Client: What surface does this minibinder cover on 2-phospho-L-lactate guanylyltransferase from Methanopyri?

The target is: MRFVVPFADRGDRKTRLSSCMDEETRERFALAMLRHVVRVLSKFGEVEVVTPDSSLSVPGTKVRRSDASLDELPLPDGEFGLVMSDLPLLSEEDVERALEGLKDADVVLCPSRRGGTSGVFVRKGVRFRPTFGGVSFPRNLRRAEKQGVEVAVVKSLGFFADVDEPEDLLDAALLGRREVAKIARSVVEV

The starting binder is: SEAEKRYTPEEKAEYERIMSKIARFLRERDEELYREFMERRARGEGYTIEGALNLFDLYVKAVKKGIDVDEMLRLIAQIVNLPLKVERRLLLQ

The two are predicted to dock like this:
Amino acid sequence: MRFVVPFADRGDRKTRLSSCMDEETRERFALAMLRHVVRVLSKFGEVEVVTPDSSLSVPGTKVRRSDASLDELPLPDGEFGLVMSDLPLLSEEDVERALEGLKDADVVLCPSRRGGTSGVFVRKGVRFRPTFGGVSFPRNLRRAEKQGVEVAVVKSLGFFADVDEPEDLLDAALLGRREVAKIARSVVEV
Amino acid sequence: SEAEKRYTPEEKAEYERIMSKIARFLRERDEELYREFMERRARGEGYTIEGALNLFDLYVKAVKKGIDVDEMLRLIAQIVNLPLKVERRLLLQ
């Protein structure tokens, strides 16, 4: 299984958290969440981080520099999973469920908290390009249906609970692990 | 239900407010989805994170039927966040 994890450039990471985190803390937090997601995904296959940041290094991954938007990311030709980096509660079980969904579907879509898409899994031989930004989940569902591919929807807390706004930090602080939880707790006074 | 017992009176009132809005939305647009929702509501499924997430099944069906789902998405997100808020409160005790 091959995974693609998009990751923002320096200075563009988790900017909506600026009311409660300075830039250095936002950088550390975004990187901590990325490392958590990479650690989970690495148990199921090769992970490629795609980022405009030419200086980024993430142990155990291939880092691909790209200025492409999320809608234009370089995607594998074969079977792949596209997973967002801001999923501090992502678990191995969540990924197993998404991969199980590919046994009976061409595309698996994973909805996130505000109607986004935190996971897109595509079966070998299927061409599907997701869209992002705003309320992307219904758009991706309609794209897949218009294309005539079989779609499964995998719903889980790990894919749902992305972290973009200050209120989301409570999830990471109370339910997260390791450095992600430590940084979140330092901010939310728990 | 046992999950319901974890809610304060204020949280139960918020639950009922959100679930009633979903019920009205569906009743006005699709009787089949309305009946399915009311069955799930009667079983108390929205009181747990897993049960609330499963309401996305109705959302997926609504999208496939061509129903304008922006309001439904907002309401389902609210009802998923509610048991999560309950869990956060209990962990802080």
């Amino acid at each position: 299984m091959r995974f693609v994890v998009p990751f923002a450039d320096r200075g563009d990471r988790k900017t909506r958290l600026s009311s409660c985190m300075d830039e250095e803390t936002r950088e550390r937090f975004a990187l901590a969440m990325l490392r958590h997601v990479v650690r989970v995904l690495s148990k199921f296959g090769e992970v490629e981080v795609v980022t405009p940041d030419s200086s980024l290094s993430v142990p155990g991954t291939k880092v691909r520099r790209s200025d492409a938007s999320l809608d234009e990311l370089p995607l594998p030709d074969g079977e792949f999973g596209l997973v967002m980096s801001d999923l501090p509660l992502l678990s191995e079980e969540d990924v197993e469920r998404a991969l199980e969904g590919l046994k009976d579907a061409d595309v698996v879509l994973c909805p996130s908290r505000r109607g986004g898409t935190s996971g897109v899994f595509v079966r070998k031989g299927v061409r599907f390009r997701p869209t992002f930004g705003g309320v992307s989940f219904p758009r991706n569902l309609r794209r897949a249906e218009k294309q005539g591919v079989e779609v499964a929807v995998v719903k889980s807390l790990g894919f749902f609970a992305d972290v973009d706004e200050p209120e989301d930090l409570l999830d990471a602080a109370l339910l997260g692990r390791r450095e992600v939880a430590k940084i979140a707790r330092s901010v939310v006074e728990v | 239900s046992e999950a319901e017992k974890r809610y304060t009176p204020e949280e139960k009132a918020e639950y009922e407010r959100i679930m009633s809005k979903i019920a009205r939305f569906l009743r006005e647009r699709d009787e089949e989805l309305y009946r399915e929702f009311m069955e799930r509501r009667a079983r108390g499924e929205g009181y747990t994170i897993e049960g609330a997430l499963n309401l996305f099944d109705l959302y997926v069906k609504a999208v496939k039927k061509g129903i304008d789902v922006d309001e439904m998405l907002r309401l389902i997100a609210q009802i998923v966040n509610l048991p999560l808020k309950v869990e956060r409160r209990l962990l802080l005790q």

Consultant: Its fourth and fifth helices lie across target helices, strands and loops, where nonpolar F137, L141, F160 and L174 sit among charged R113, K155 and D171. Every structure and binding effect here is computed rather than measured.

Client: Is the binder variant F56W+D57Y likely to gain or lose affinity?

Consultant: Likely to lose a great deal. F56 rests against the target's P111, K155 and F160, while D57 forms a salt bridge with K155. The variant cannot be placed reliably. Crowding and the lost charge are both plausible causes.

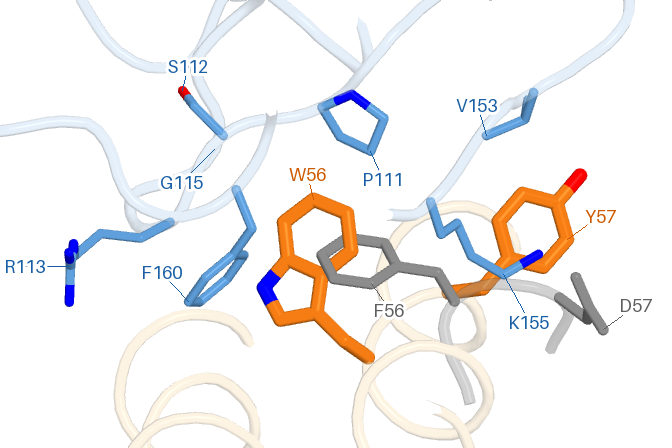
F56W+D57Y near target P111, K155 and F160, with old side chains gray, new ones orange and target residues blue. These views use one predicted model apiece and draw its polar contacts as dashes; the text goes by what most predictions agree on, which may be fewer bonds.

Client: Does V80N+L92E leave binding better or worse?

Consultant: Far worse, in the prediction, with no dependable binding arrangement. V80 ordinarily meets target F160, and L92 meets target L174 and V190. Polar replacements probably suit these greasy patches poorly, though their effects cannot be separated.

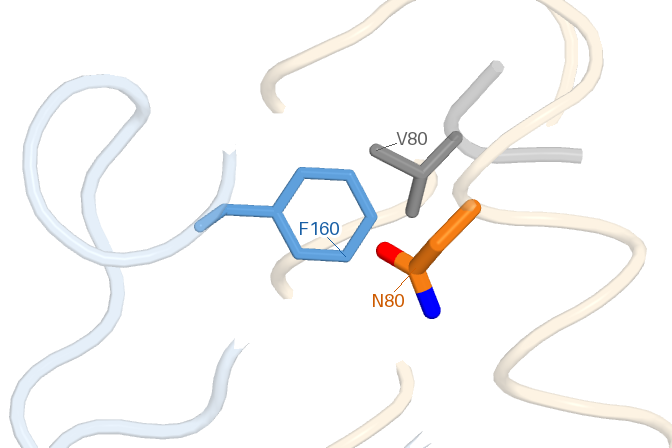
V80N beside target F160.

Client: If the binder carried N54D, would binding get stronger?

Consultant: No, it is predicted to weaken sharply. N54 only grazes target K155, and the variant's placement is uncertain. An acid near lysine sounds favorable, so the contacts leave this unexplained.

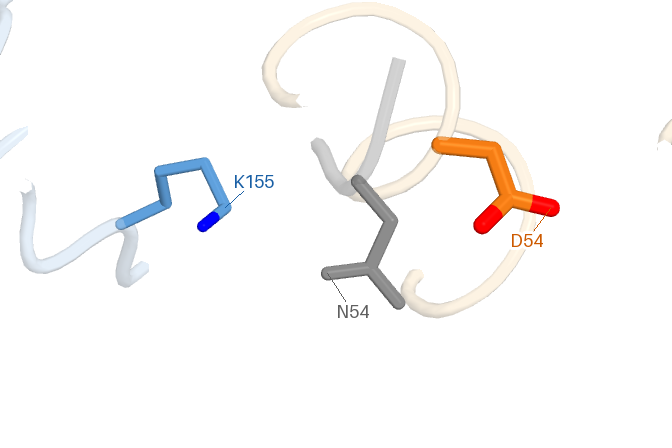
N54D overlaid on the earlier pose, near target K155.

Client: If we swap in L92P, does the binder hold on any differently?

Consultant: Yes, its modelled hold loosens. Leucine reaches target L174 and V190, whereas proline makes no lasting contact and may also distort the end of helix 5.

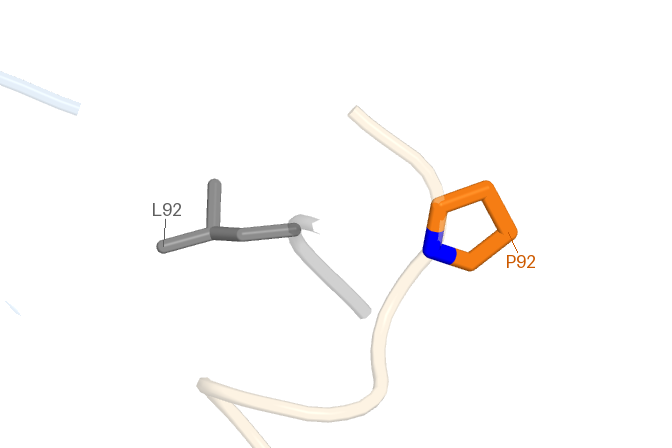
L92P, with the old binder overlaid on the new pose.

Client: Is L73S worse at binding than the current lead?

Consultant: No, it is predicted to be about equivalent, so the starting design stays. Leucine in helix 5 lies against target G115, while serine just brushes target V135 and P138. Added packing by binder N81 and R88 may compensate.

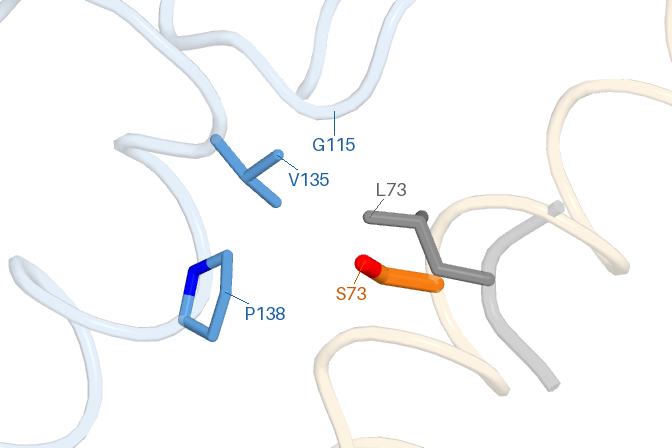
L73S among target G115, V135 and P138.

Client: Does binding get worse or better with L84R?

Consultant: Worse, the prediction says. Arginine gives up leucine's contact with target L157 and forms a salt bridge with target D171, but binder R88 loses its own bridge there. The new charge also sits near the target's positive R113, so the trade is probably unfavorable.

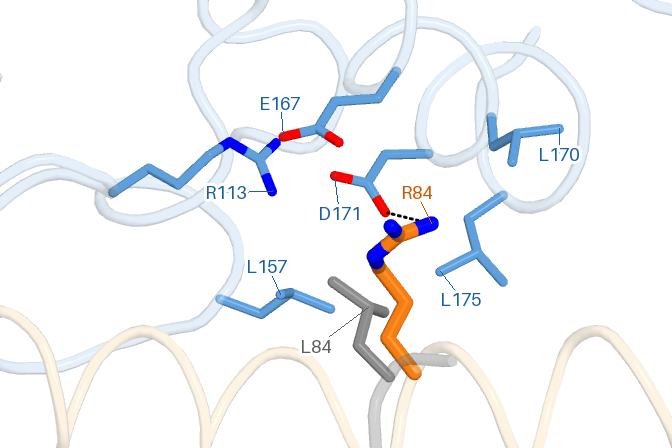
L84R near target R113, L157 and D171.

Client: Is V60A+L91A likely to gain or lose affinity?

Consultant: It is expected to lose affinity. Alanine hardly reaches target L141 and V153, where V60 nestles, and L91's contacts with target L174 and L175 disappear. Either truncation could cost nonpolar burial.

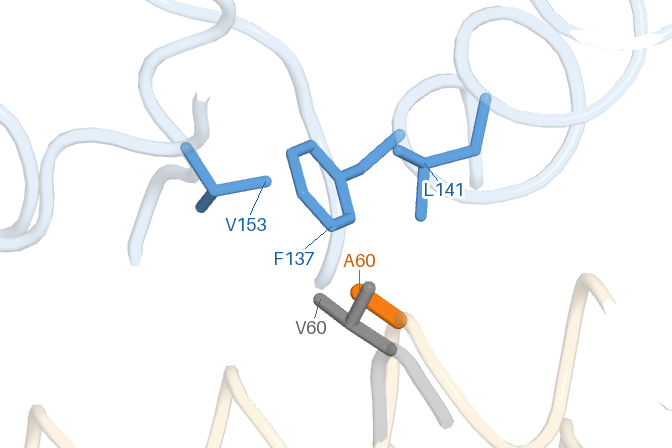
V60A near target F137, L141 and V153.

Client: Tell me whether N81E binds better or worse than the current lead.

Consultant: Far better, as modelled, and it becomes the current lead. In helix 5, a hydrogen bond to target R113 gives way to a salt bridge, and glutamate also leans on target F160. Binder I49 gains contact with target L157. Matching the arginine's charge probably helps, as may the longer reach.

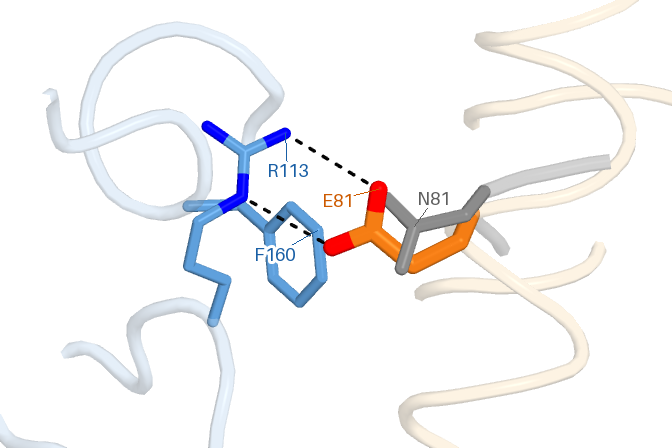
N81E beside target R113 and F160.

Client: Would adding L53I+L92V strengthen binding?

Consultant: No, predicted binding weakens greatly. Isoleucine keeps target K155 and S156 but exchanges F160 for L157, and binder E81 loses F160 too. Valine drops target V190 and scarcely reaches L174. Both edits remain hydrophobic, suggesting that shape matters at one or both sites.

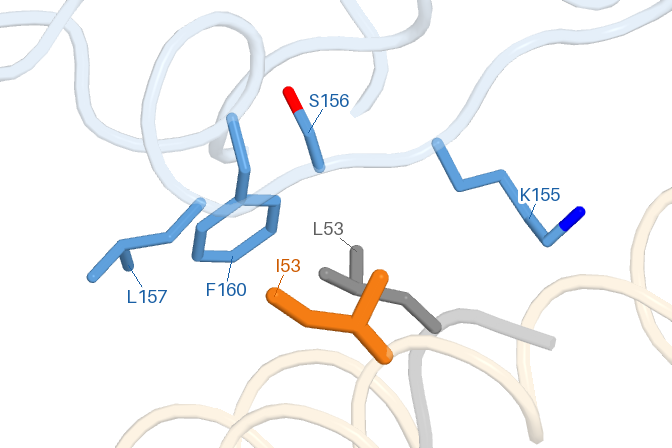
L53I among target K155, S156, L157 and F160.

Client: Does swapping in E81N+L92R change the binder's hold?

Consultant: Yes, it is expected to lose hold. Position 81 reverts from a salt bridge to a hydrogen bond with target R113, and R92 only skims target L170 and L174, losing V190. Both changes may contribute.

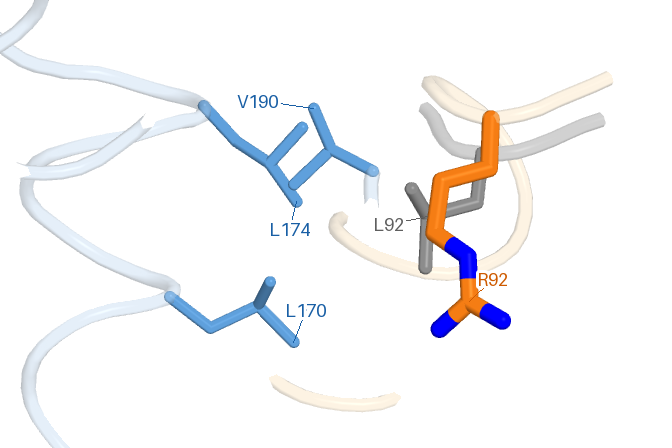
L92R near target L170, L174 and V190.

Client: Is E81S worse than the current lead?

Consultant: Yes, computed binding is worse. Short, neutral serine makes only glancing contact with target R113 and F160, which supports the idea that glutamate's charge and length are useful here.

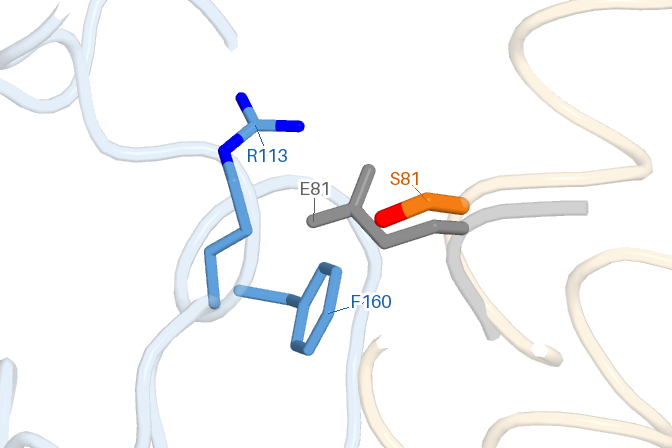
E81S beside target R113 and F160.

Client: Does binding get worse or better with R74I?

Consultant: Much better, by prediction, so R74I joins N81E in the current lead. Arginine has no consistent partner on the target, whereas isoleucine settles against the loop residue V135. Binder D70 and L73 also gain contacts with target P138 and F137, respectively. A nonpolar side chain seems to extend helix 5's grip across this patch.

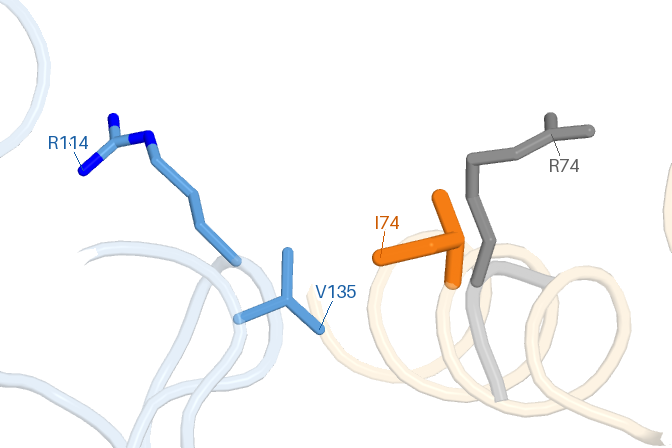
R74I near target R114 and V135.

Client: Assess whether L92Y gains or loses affinity.

Consultant: It is predicted to lose affinity. Tyrosine meets target L174 and V190 just as leucine does, so the contacts give no explanation. Its broad ring may fit less comfortably.

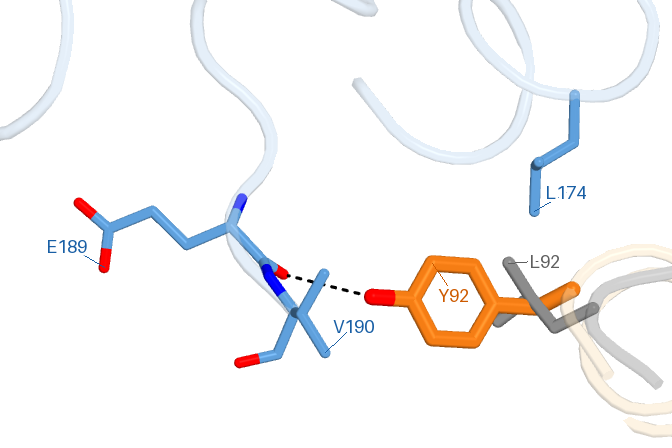
L92Y near target L174, E189 and V190.

Client: Does L53T leave binding better or worse?

Consultant: Far worse, as computed. Threonine retains target K155 but loses S156 and F160. Farther off, binder D70 and I74 lose target P138 and V135, suggesting that leucine here helps seat the wider interface.

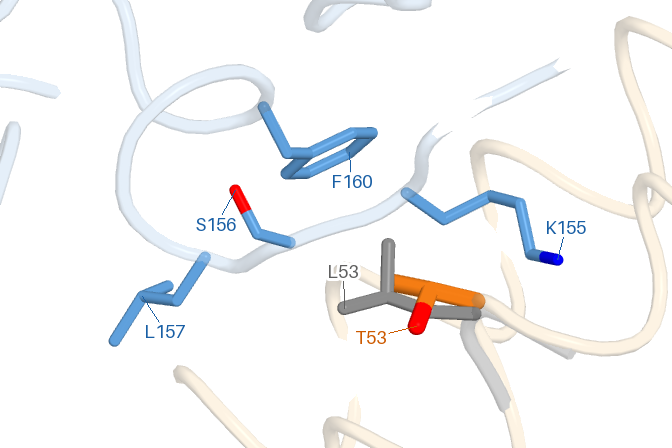
L53T near target K155, S156 and F160.

Client: If the binder carried L53S+D57W, would it bind more strongly?

Consultant: No, modelled binding falls steeply, and no trustworthy placement emerges. The edits remove both the leucine against target F160 and the acid paired with target K155. Either loss could unseat helix 4.

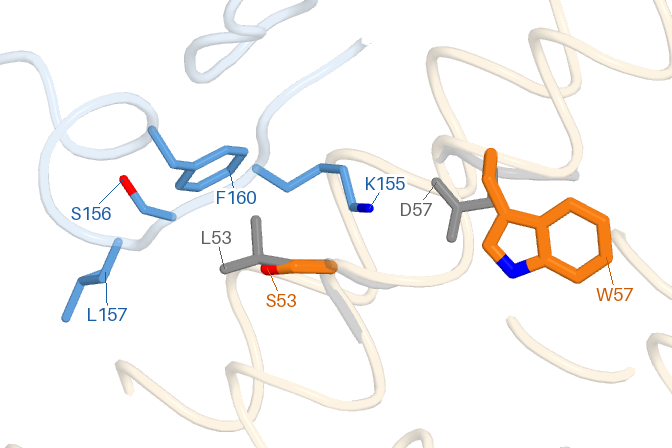
L53S+D57W overlaid on the earlier pose, near target K155 and F160.

Client: If we swap in Y59D+L73T, does the hold change?

Consultant: Yes, it is predicted to hold on better, and both edits enter the current lead. Aspartate keeps target F137 but gives up tyrosine's contacts with P138 and L141. Threonine keeps target P138 and trades G115 and F137 for V135. Binder F56 now reaches target F137, binder V69 meets target P138, and binder K64 turns its contact with target E145 into a salt bridge. Smaller side chains may let the helices resettle, but neither edit can be credited alone.

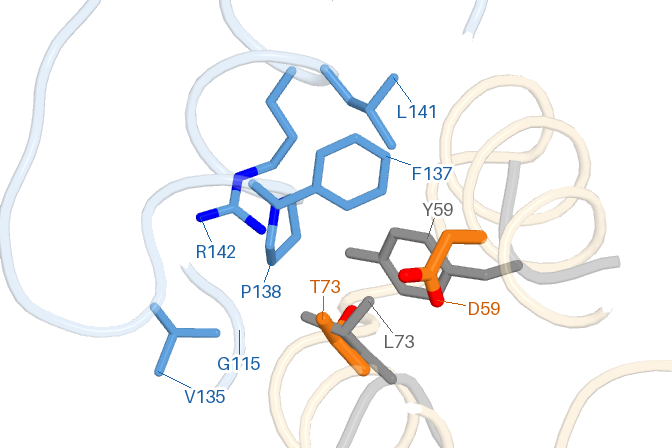
Y59D+L73T among target V135, F137, P138 and L141.

Client: Is A77G worse at binding than the current lead?

Consultant: No, it is computed to be about equal, and A77 stays. Alanine touches target F160 and glycine hardly does, so that methyl group apparently contributes little.

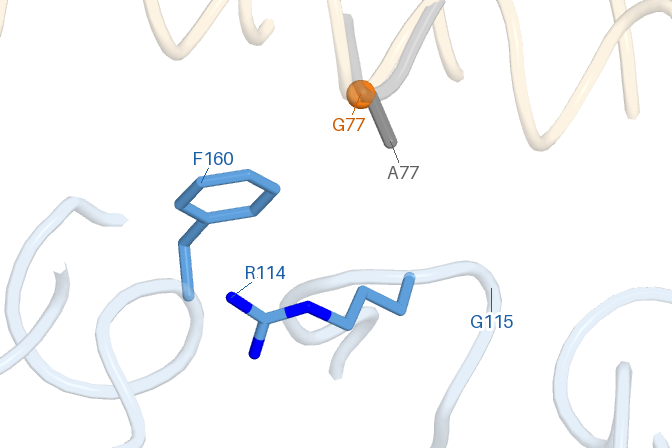
A77G near target R114, G115 and F160.

Client: Which design is best overall?

Consultant: The one carrying Y59D+L73T+R74I+N81E, with a confidently modelled interface and far better predicted binding than the start.

Its sequence is: SEAEKRYTPEEKAEYERIMSKIARFLRERDEELYREFMERRARGEGYTIEGALNLFDLDVKAVKKGIDVDEMTILIAQIVELPLKVERRLLLQ

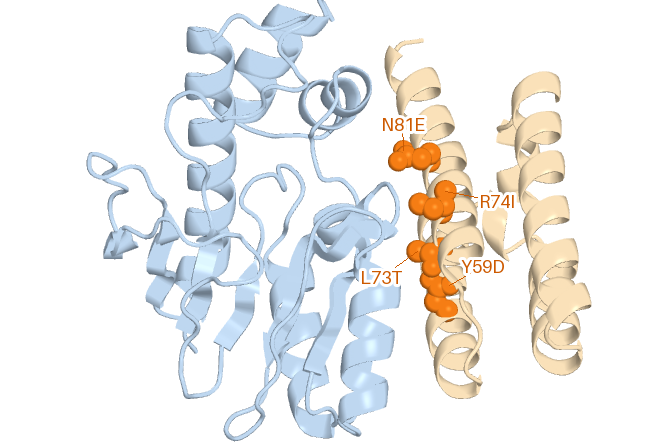
The final complex, with the target pale blue, the binder pale orange and side chains that differ from the start as orange spheres.

Client: What does this target want from a binder?

Consultant: The predictions favor well-fitted nonpolar contacts bordered by complementary charges. The clearest preferences are binder L53 against target F160, I74 against target V135, L92 against target L174 and V190, and E81 paired with target R113. They also favor keeping binder F56, D57, V60, V80 and L91 and adopting D59 with T73, although that evidence comes from paired edits.

On the binder, positions 73 and 77 appear to tolerate smaller residues. The predictions argue against aspartate at 54, arginine in place of L84, short neutral residues at 81, small polar residues at 53, and proline or tyrosine at 92.